# Fitting a nanobody to a GntR-family regulator

An aspartate flanked by two leucines puts a negative charge in an otherwise greasy stretch of helix on this target, a GntR-family transcriptional regulator from Mageeibacillus indolicus.

Target sequence: MFAIDFRSREPIYMQIKQQIIKLILTGVLKEDEQLPTVRQVSLDLNVNPNTVQKAYQQLDEAGFIYSLTGKGSFIAPLKNKNEVIERKITQELSKGVSQALTYDYTPKKIHEKTDECIDDWKNRNA

Starting nanobody (VHH): QVKLEESGGGSVQTGGSLRLTCAASGRTDTILSMGWFRQAPGKEREFVSGITWRRGRTGYADSVKGRFTISRDNAKNTVDLQMNSLKPEDTAIYYCAAGTVFFLATRPELYDYWGQGTQVTVSS

A model of the two together, with the target as the first chain:
Amino acid sequence: MFAIDFRSREPIYMQIKQQIIKLILTGVLKEDEQLPTVRQVSLDLNVNPNTVQKAYQQLDEAGFIYSLTGKGSFIAPLKNKNEVIERKITQELSKGVSQALTYDYTPKKIHEKTDECIDDWKNRNA
Amino acid sequence: QVKLEESGGGSVQTGGSLRLTCAASGRTDTILSMGWFRQAPGKEREFVSGITWRRGRTGYADSVKGRFTISRDNAKNTVDLQMNSLKPEDTAIYYCAAGTVFFLATRPELYDYWGQGTQVTVSS
């Protein structure tokens, strides 16, 4: 599970967003489940409410959550969940591949490093 | 890399009190909430009480509200559950849990770390 890391260079709103997306895509947060309010999260994390609001707004714009006036924010139905997962994975791999190519890695070396990452994951999750 | 150790379980008569303590050790800087779950024989593990680590906001299952009080000591990395007015239906193994999710969750799959549990038995 993603942890919120207050020492990270990644903005807190992005970490909140990614944690919610992971919980949705893994099925832990279910369709129509209500999220905590912006105020509640702001108090619990001791962060500016605008930070939480930014995360929620971006999730709404991306179709992961929806809002009902006076009632709060809820997990949206994902009709093409496999397509959403595939697009997210492609985006993340593309970032890594682009960096590797920038540092003159060959396709062979990229594949070898990817295999190493897979093996490392299996060892951590055995 | 967080270890949780429960203590304080035991047997009491109906109406009695017990105090459970959970001590967290290891990489505790990532913990955002801690809580107590319980599992009676033949039942699923259920939420009892939780507390947010940074602000101390508390939550309780309806069945324990008014009888149980959760508190934390950030300096000692401990969470206590004071259980008063105990009933036979409170008999269960009580588990301490710690989570890295940014909100106070009541479902066990949202907690990353678990203790081994401590038995609480309430006799008639």

Each candidate made one or more swaps in the parent, the best nanobody up to that point. All structures and outcomes were computed, and none was checked by experiment. Residues are numbered sequentially along each chain, not by an antibody scheme.

## 1. R54I

The first swap replaced an arginine in the binder's CDR2 loop with isoleucine. The starting design had no reliable pose from which to read the arginine's contacts.

The predicted effect was positive, and this candidate became the parent. I54 rested against the target's F6 and L45, hydrophobic partners that probably suited it better than a long, charged side chain.

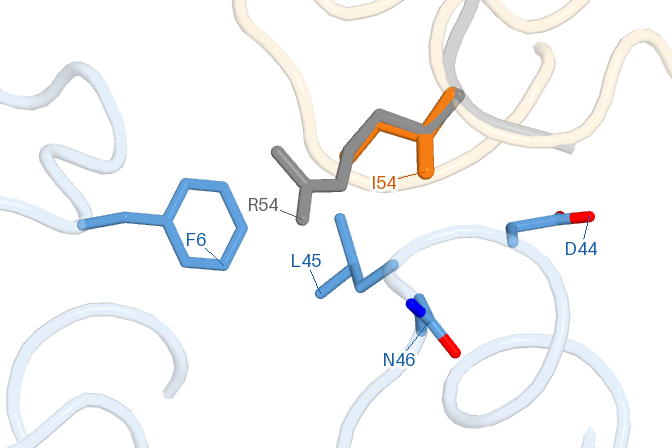
R54I near target F6, D44, L45 and N46, with the old side chain gray, the new one orange and target residues blue. Here and below, any dashes link polar atoms that lie close in one sampled model; only those that persist from model to model count as bonds in the text.

## 2. F102L+F103D+L110A

These swaps all fell in CDR3. F102 had nestled among target I16, I20, V41 and L45, with a backbone hydrogen bond to Q19. F103 had touched target P36, and L110 had met target L23 and V28.

Predicted affinity was far lower, and no dependable pose remained. Shrinking hydrophobic side chains while adding a charge may have undone the loop's packing, though no single swap can be blamed.

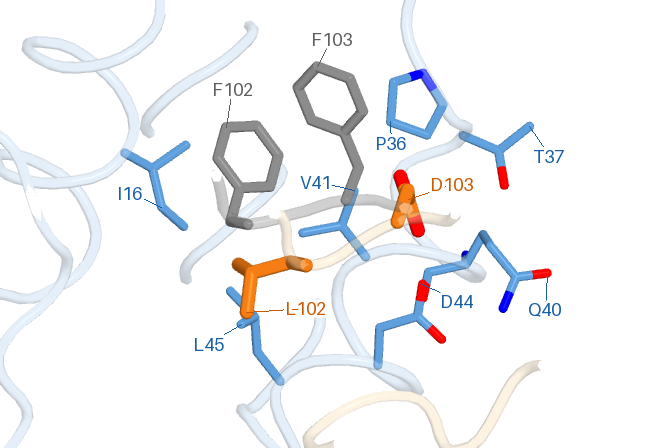
F102L+F103D laid onto the parent's pose, near target I16, P36, V41 and L45.

## 3. T30H+F102Y

In CDR1, T30 had leaned on the target's A3. It became histidine, while F102, in its hydrophobic pocket, gained a hydroxyl.

The pair was expected to hurt badly, and the nanobody could no longer be placed with confidence. Burying a hydroxyl without a partner is costly, which might explain this, but the histidine could also have contributed.

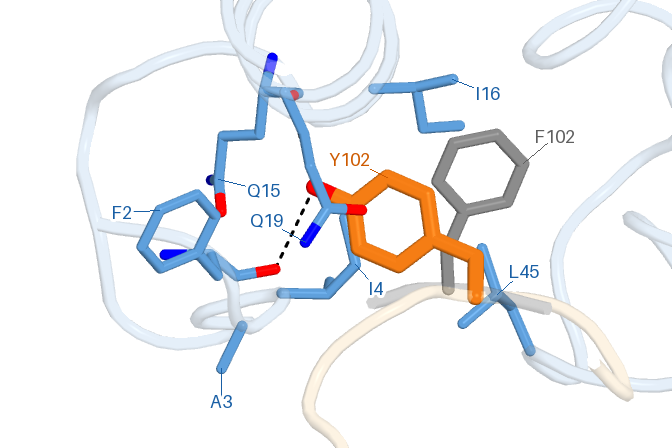
F102Y among target I4, Q15, I16, Q19 and L45.

## 4. R57K+V101T

R57 in CDR2 had formed a salt bridge with target D44 and lain against Q40. V101 in CDR3 had touched target Q19.

This candidate was far inferior by the score, with no settled pose. Lysine keeps arginine's charge but not its hydrogen-bonding geometry, and threonine keeps valine's shape but adds polarity. Either difference could have mattered.

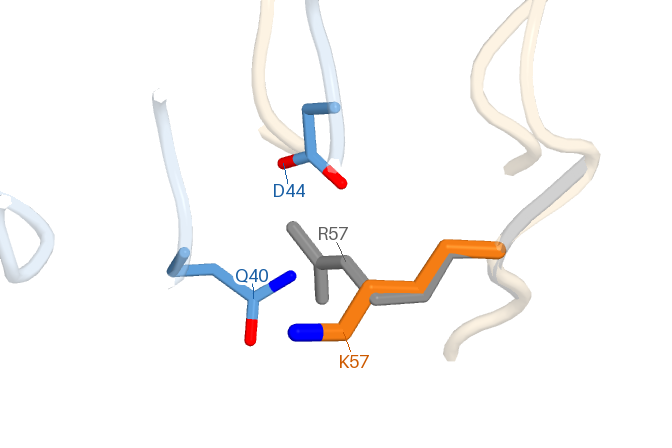
R57K overlaid on the parent's pose, beside target Q40 and D44.

## 5. S33L+L110F

S33 in CDR1 had made no lasting contact with the target, whereas L110 in CDR3 had rested on target L23 and V28.

Predicted affinity rose, and both swaps were carried forward. F110 kept the leucine's partners and also reached target L29. Elsewhere, the binder's F103 picked up target L23, while its L32 lost target L45. The ring plausibly covered the hydrophobic patch more fully, although L33, still without a steady contact, may have helped indirectly.

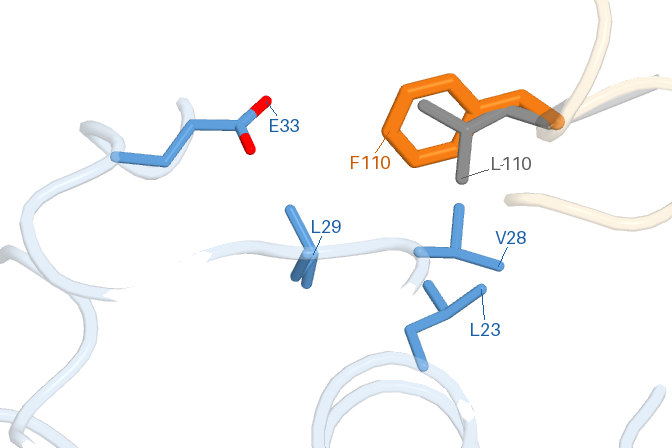
L110F beside target L23, V28, L29 and E33.

## 6. R55N+F110W

R55 in CDR2 had lain along target L43 and D44, hydrogen bonding to the backbone of L43. F110 had covered target L23, V28 and L29.

The predicted effect was strongly negative, leaving no trustworthy pose. Tryptophan may have been too bulky for that patch, or asparagine a poor fit in CDR2.

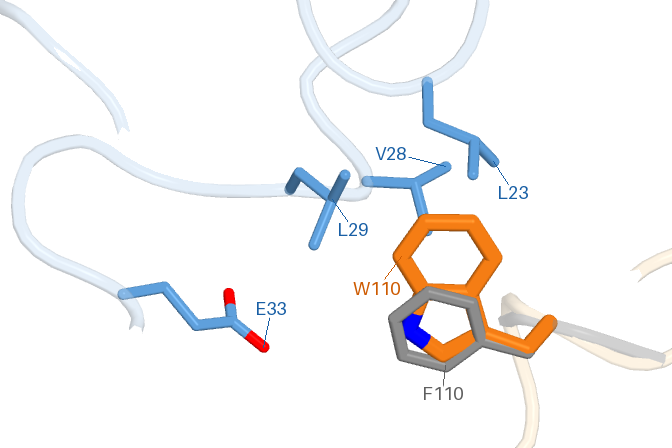
F110W placed on the parent's pose, near target L23, V28 and L29.

## 7. F102L+E109D

In this parent, F102 was surrounded by target I4, I16, Q19, I20, V41 and L45. E109, also in CDR3, touched target V28.

By the score the candidate was far inferior, and its position on the target became uncertain. F102L had now accompanied a large drop twice, suggesting that leucine could not replace the flat ring. The shorter acid at 109 remained a possible contributor.

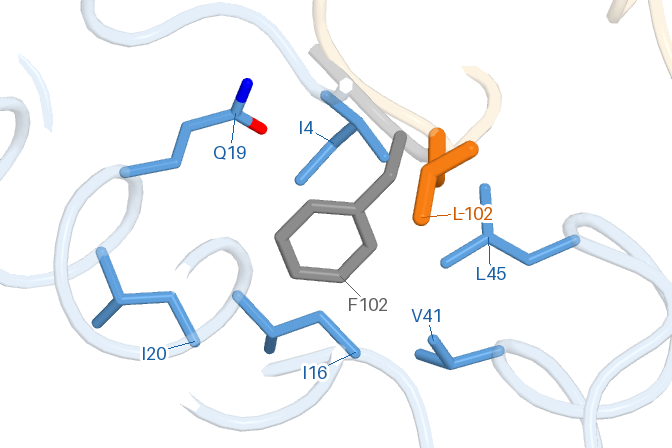
F102L laid onto the parent's pose, among target I4, I16, I20, V41 and L45.

## 8. V101T+F110N

Both swaps made CDR3 more polar. V101 had contacted target Q19 and L23, and F110 the patch formed by L23, V28 and L29.

Predicted affinity fell sharply, and no convincing complex emerged. Target leucines and valines offer polar side chains little in return for shedding water, which was the likely problem.

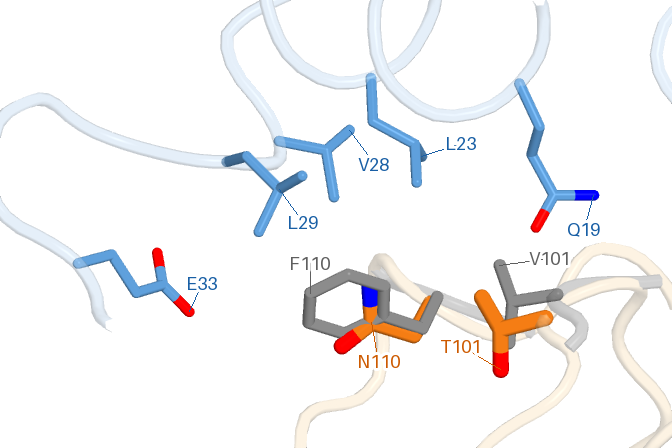
V101T+F110N overlaid on the parent's pose, near target Q19, L23, V28 and L29.

## 9. D29F+I54G

D29 in CDR1 had made a salt bridge with target R7, while I54 in CDR2 had sat against target F6 and L45.

These swaps were expected to hurt, and the parent stayed. F29 lay against target D5 and R7, and G54 formed a backbone-to-backbone hydrogen bond with target D44. The binder's T52 also gained a hydrogen bond and packing with D44, but its R55 lost contact with D44 and the bond to target L43. The gains apparently did not repay the lost salt bridge and hydrophobic packing.

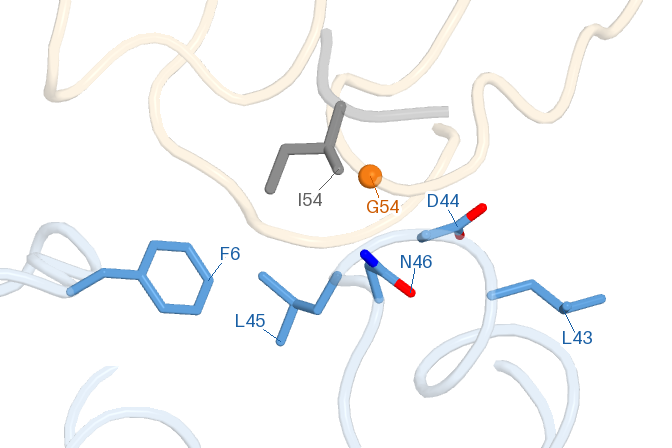
I54G near target F6, L43, D44 and L45.

## 10. T30I+T52S+F103V

This candidate changed every CDR. T30 had touched target A3, T52 had only grazed target D44, and F103 had contacted target L23 and P36.

The predicted effect was negative and large, with no reliable pose. Valine may have been too short to span the ring's contacts, but its effect could not be separated from the other swaps.

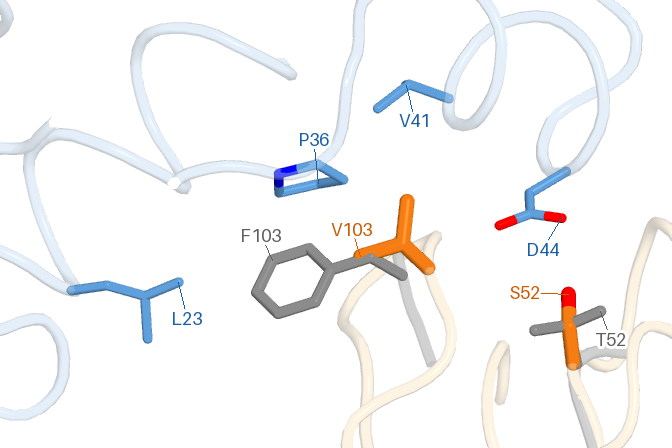
T52S+F103V placed on the parent's pose, near target L23, P36, V41 and D44.

## 11. D29N+F102G+F110V

Here D29 lost the charge that had paired with target R7. F102 lost its whole side chain from the pocket around target I16, and F110 shrank over target L23, V28 and L29.

Predicted affinity was much lower, and the nanobody found no clear placement. Removing so much hydrophobic surface along with a salt bridge probably left too little to hold it.

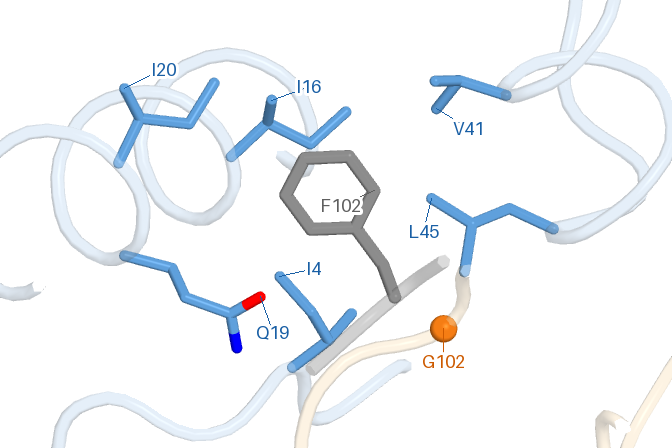
F102G laid onto the parent's pose, among target I4, I16, I20, V41 and L45.

## 12. T30K

A single CDR1 swap put lysine in place of the threonine that touched target A3.

The score was essentially unchanged, so the parent was kept. K30 retained target A3 and added M1 and D5. The contacts do not explain why this brought no benefit, but they show that touching more residues need not improve a design.

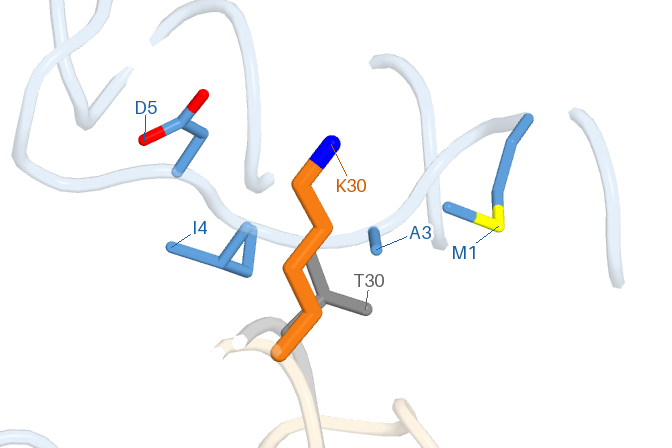
T30K beside target M1, A3, I4 and D5.

## 13. R55G+L104F

R55 had contacted target L43 and D44 and bonded to the L43 backbone. L104 in CDR3 had no consistent partner on the target.

This candidate was superior by the score and became the parent. G55 made a backbone-to-backbone hydrogen bond with target D44, which F104 just brushed. The binder's L32 regained target L45, and its T52 settled against D44. Glycine may have let the loop approach in a way that arginine and asparagine did not, although F104 could share the credit.

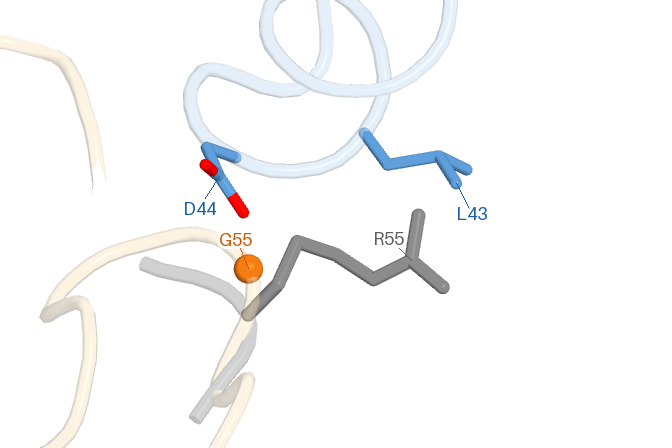
R55G next to target L43 and D44.

## 14. L32N+T52V+F103W

L32 in CDR1 had touched target I4 and L45, T52 in CDR2 had met target D44, and F103 in CDR3 had rested on target L23 and P36.

Together the swaps were expected to help, and all were kept. W103 held the old contacts and extended to target I20, V41 and D44. N32 touched target A3 and hydrogen bonded to the D44 backbone, while V52 stayed against D44.

The neighbors shifted too. Binder F102 gained target A3 and Q15, and F104 made a backbone hydrogen bond to D44. Binder T30 and T100 lost target A3, and I54 lost target F6. The broader ring and added hydrogen bonds plausibly outweighed those losses, but no swap was tested alone.

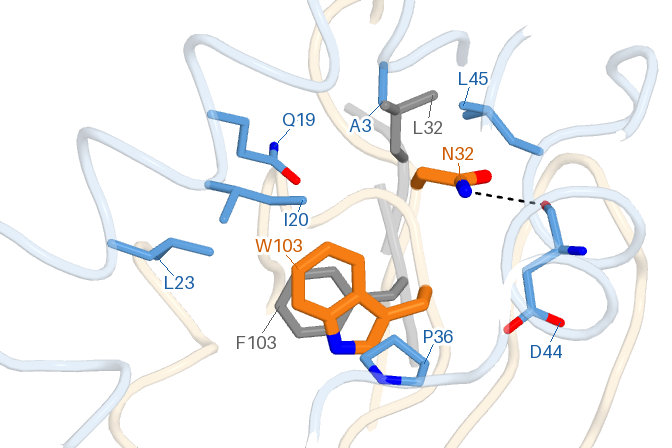
L32N+F103W near target A3, I20, L23, P36 and D44.

## 15. I31V+F102K

I31 in CDR1 had touched target M1. F102 had sat among target A3, I4, Q15, I16, Q19 and L45, still bonding to Q19 through its backbone.

Predicted affinity dropped steeply and no credible pose survived, so the parent stood. Burying a charge in a largely hydrophobic pocket seemed a likelier cause than trimming a methyl group from I31.

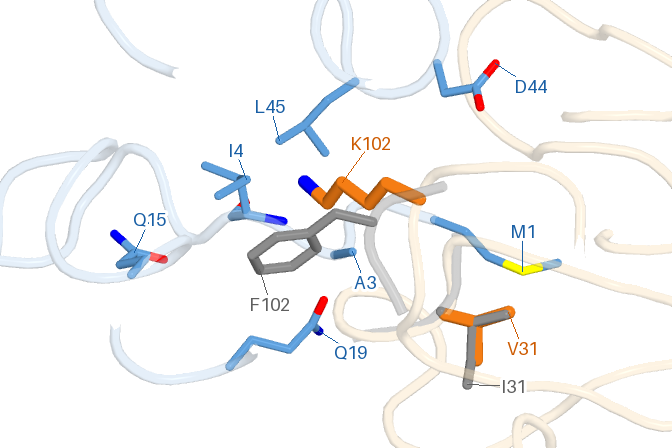
I31V+F102K overlaid on the parent's pose, near target M1, A3, I4, Q19 and L45.

## What this target wants

Candidate 14 was the best overall, far superior to the start by the score and with a confidently predicted interface. It carried L32N+S33L+T52V+R54I+R55G+F103W+L104F+L110F.

Final sequence: QVKLEESGGGSVQTGGSLRLTCAASGRTDTINLMGWFRQAPGKEREFVSGIVWIGGRTGYADSVKGRFTISRDNAKNTVDLQMNSLKPEDTAIYYCAAGTVFWFATRPEFYDYWGQGTQVTVSS

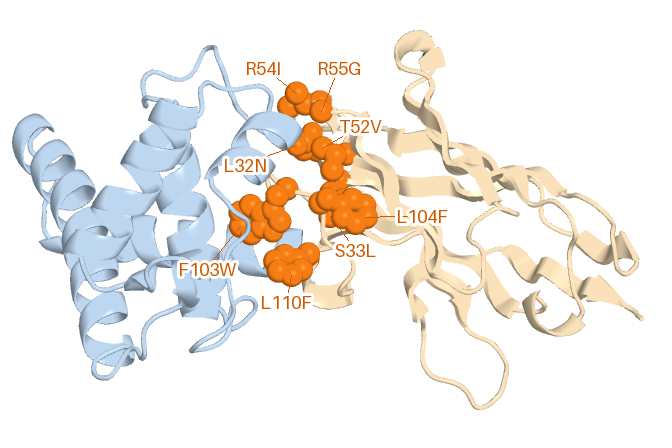
The final complex, with the target pale blue, the binder pale orange and side chains that differ from the start as orange spheres.

The predictions favored an aromatic CDR3 over the target's hydrophobic surface: phenylalanine at binder position 102 near target I4, I16 and L45, tryptophan at 103 across target I20, L23, P36 and V41, and phenylalanine at 110 on target V28 and L29. In CDR2 they favored hydrophobic isoleucine at 54 beside target L45, the only gain traced to a single swap.

Around target D44, the favored design combined a salt bridge from binder R57 with hydrogen bonds from N32 and the backbones of G55 and F104. Its CDR1 also held the target's M1 and F2, and its R107 paired with target E33.

The predictions disfavored candidates that replaced F102, put small or polar residues at 103 or 110, enlarged 110 to tryptophan, or made V101 polar. Those swaps always came with others, so each warning is an inference.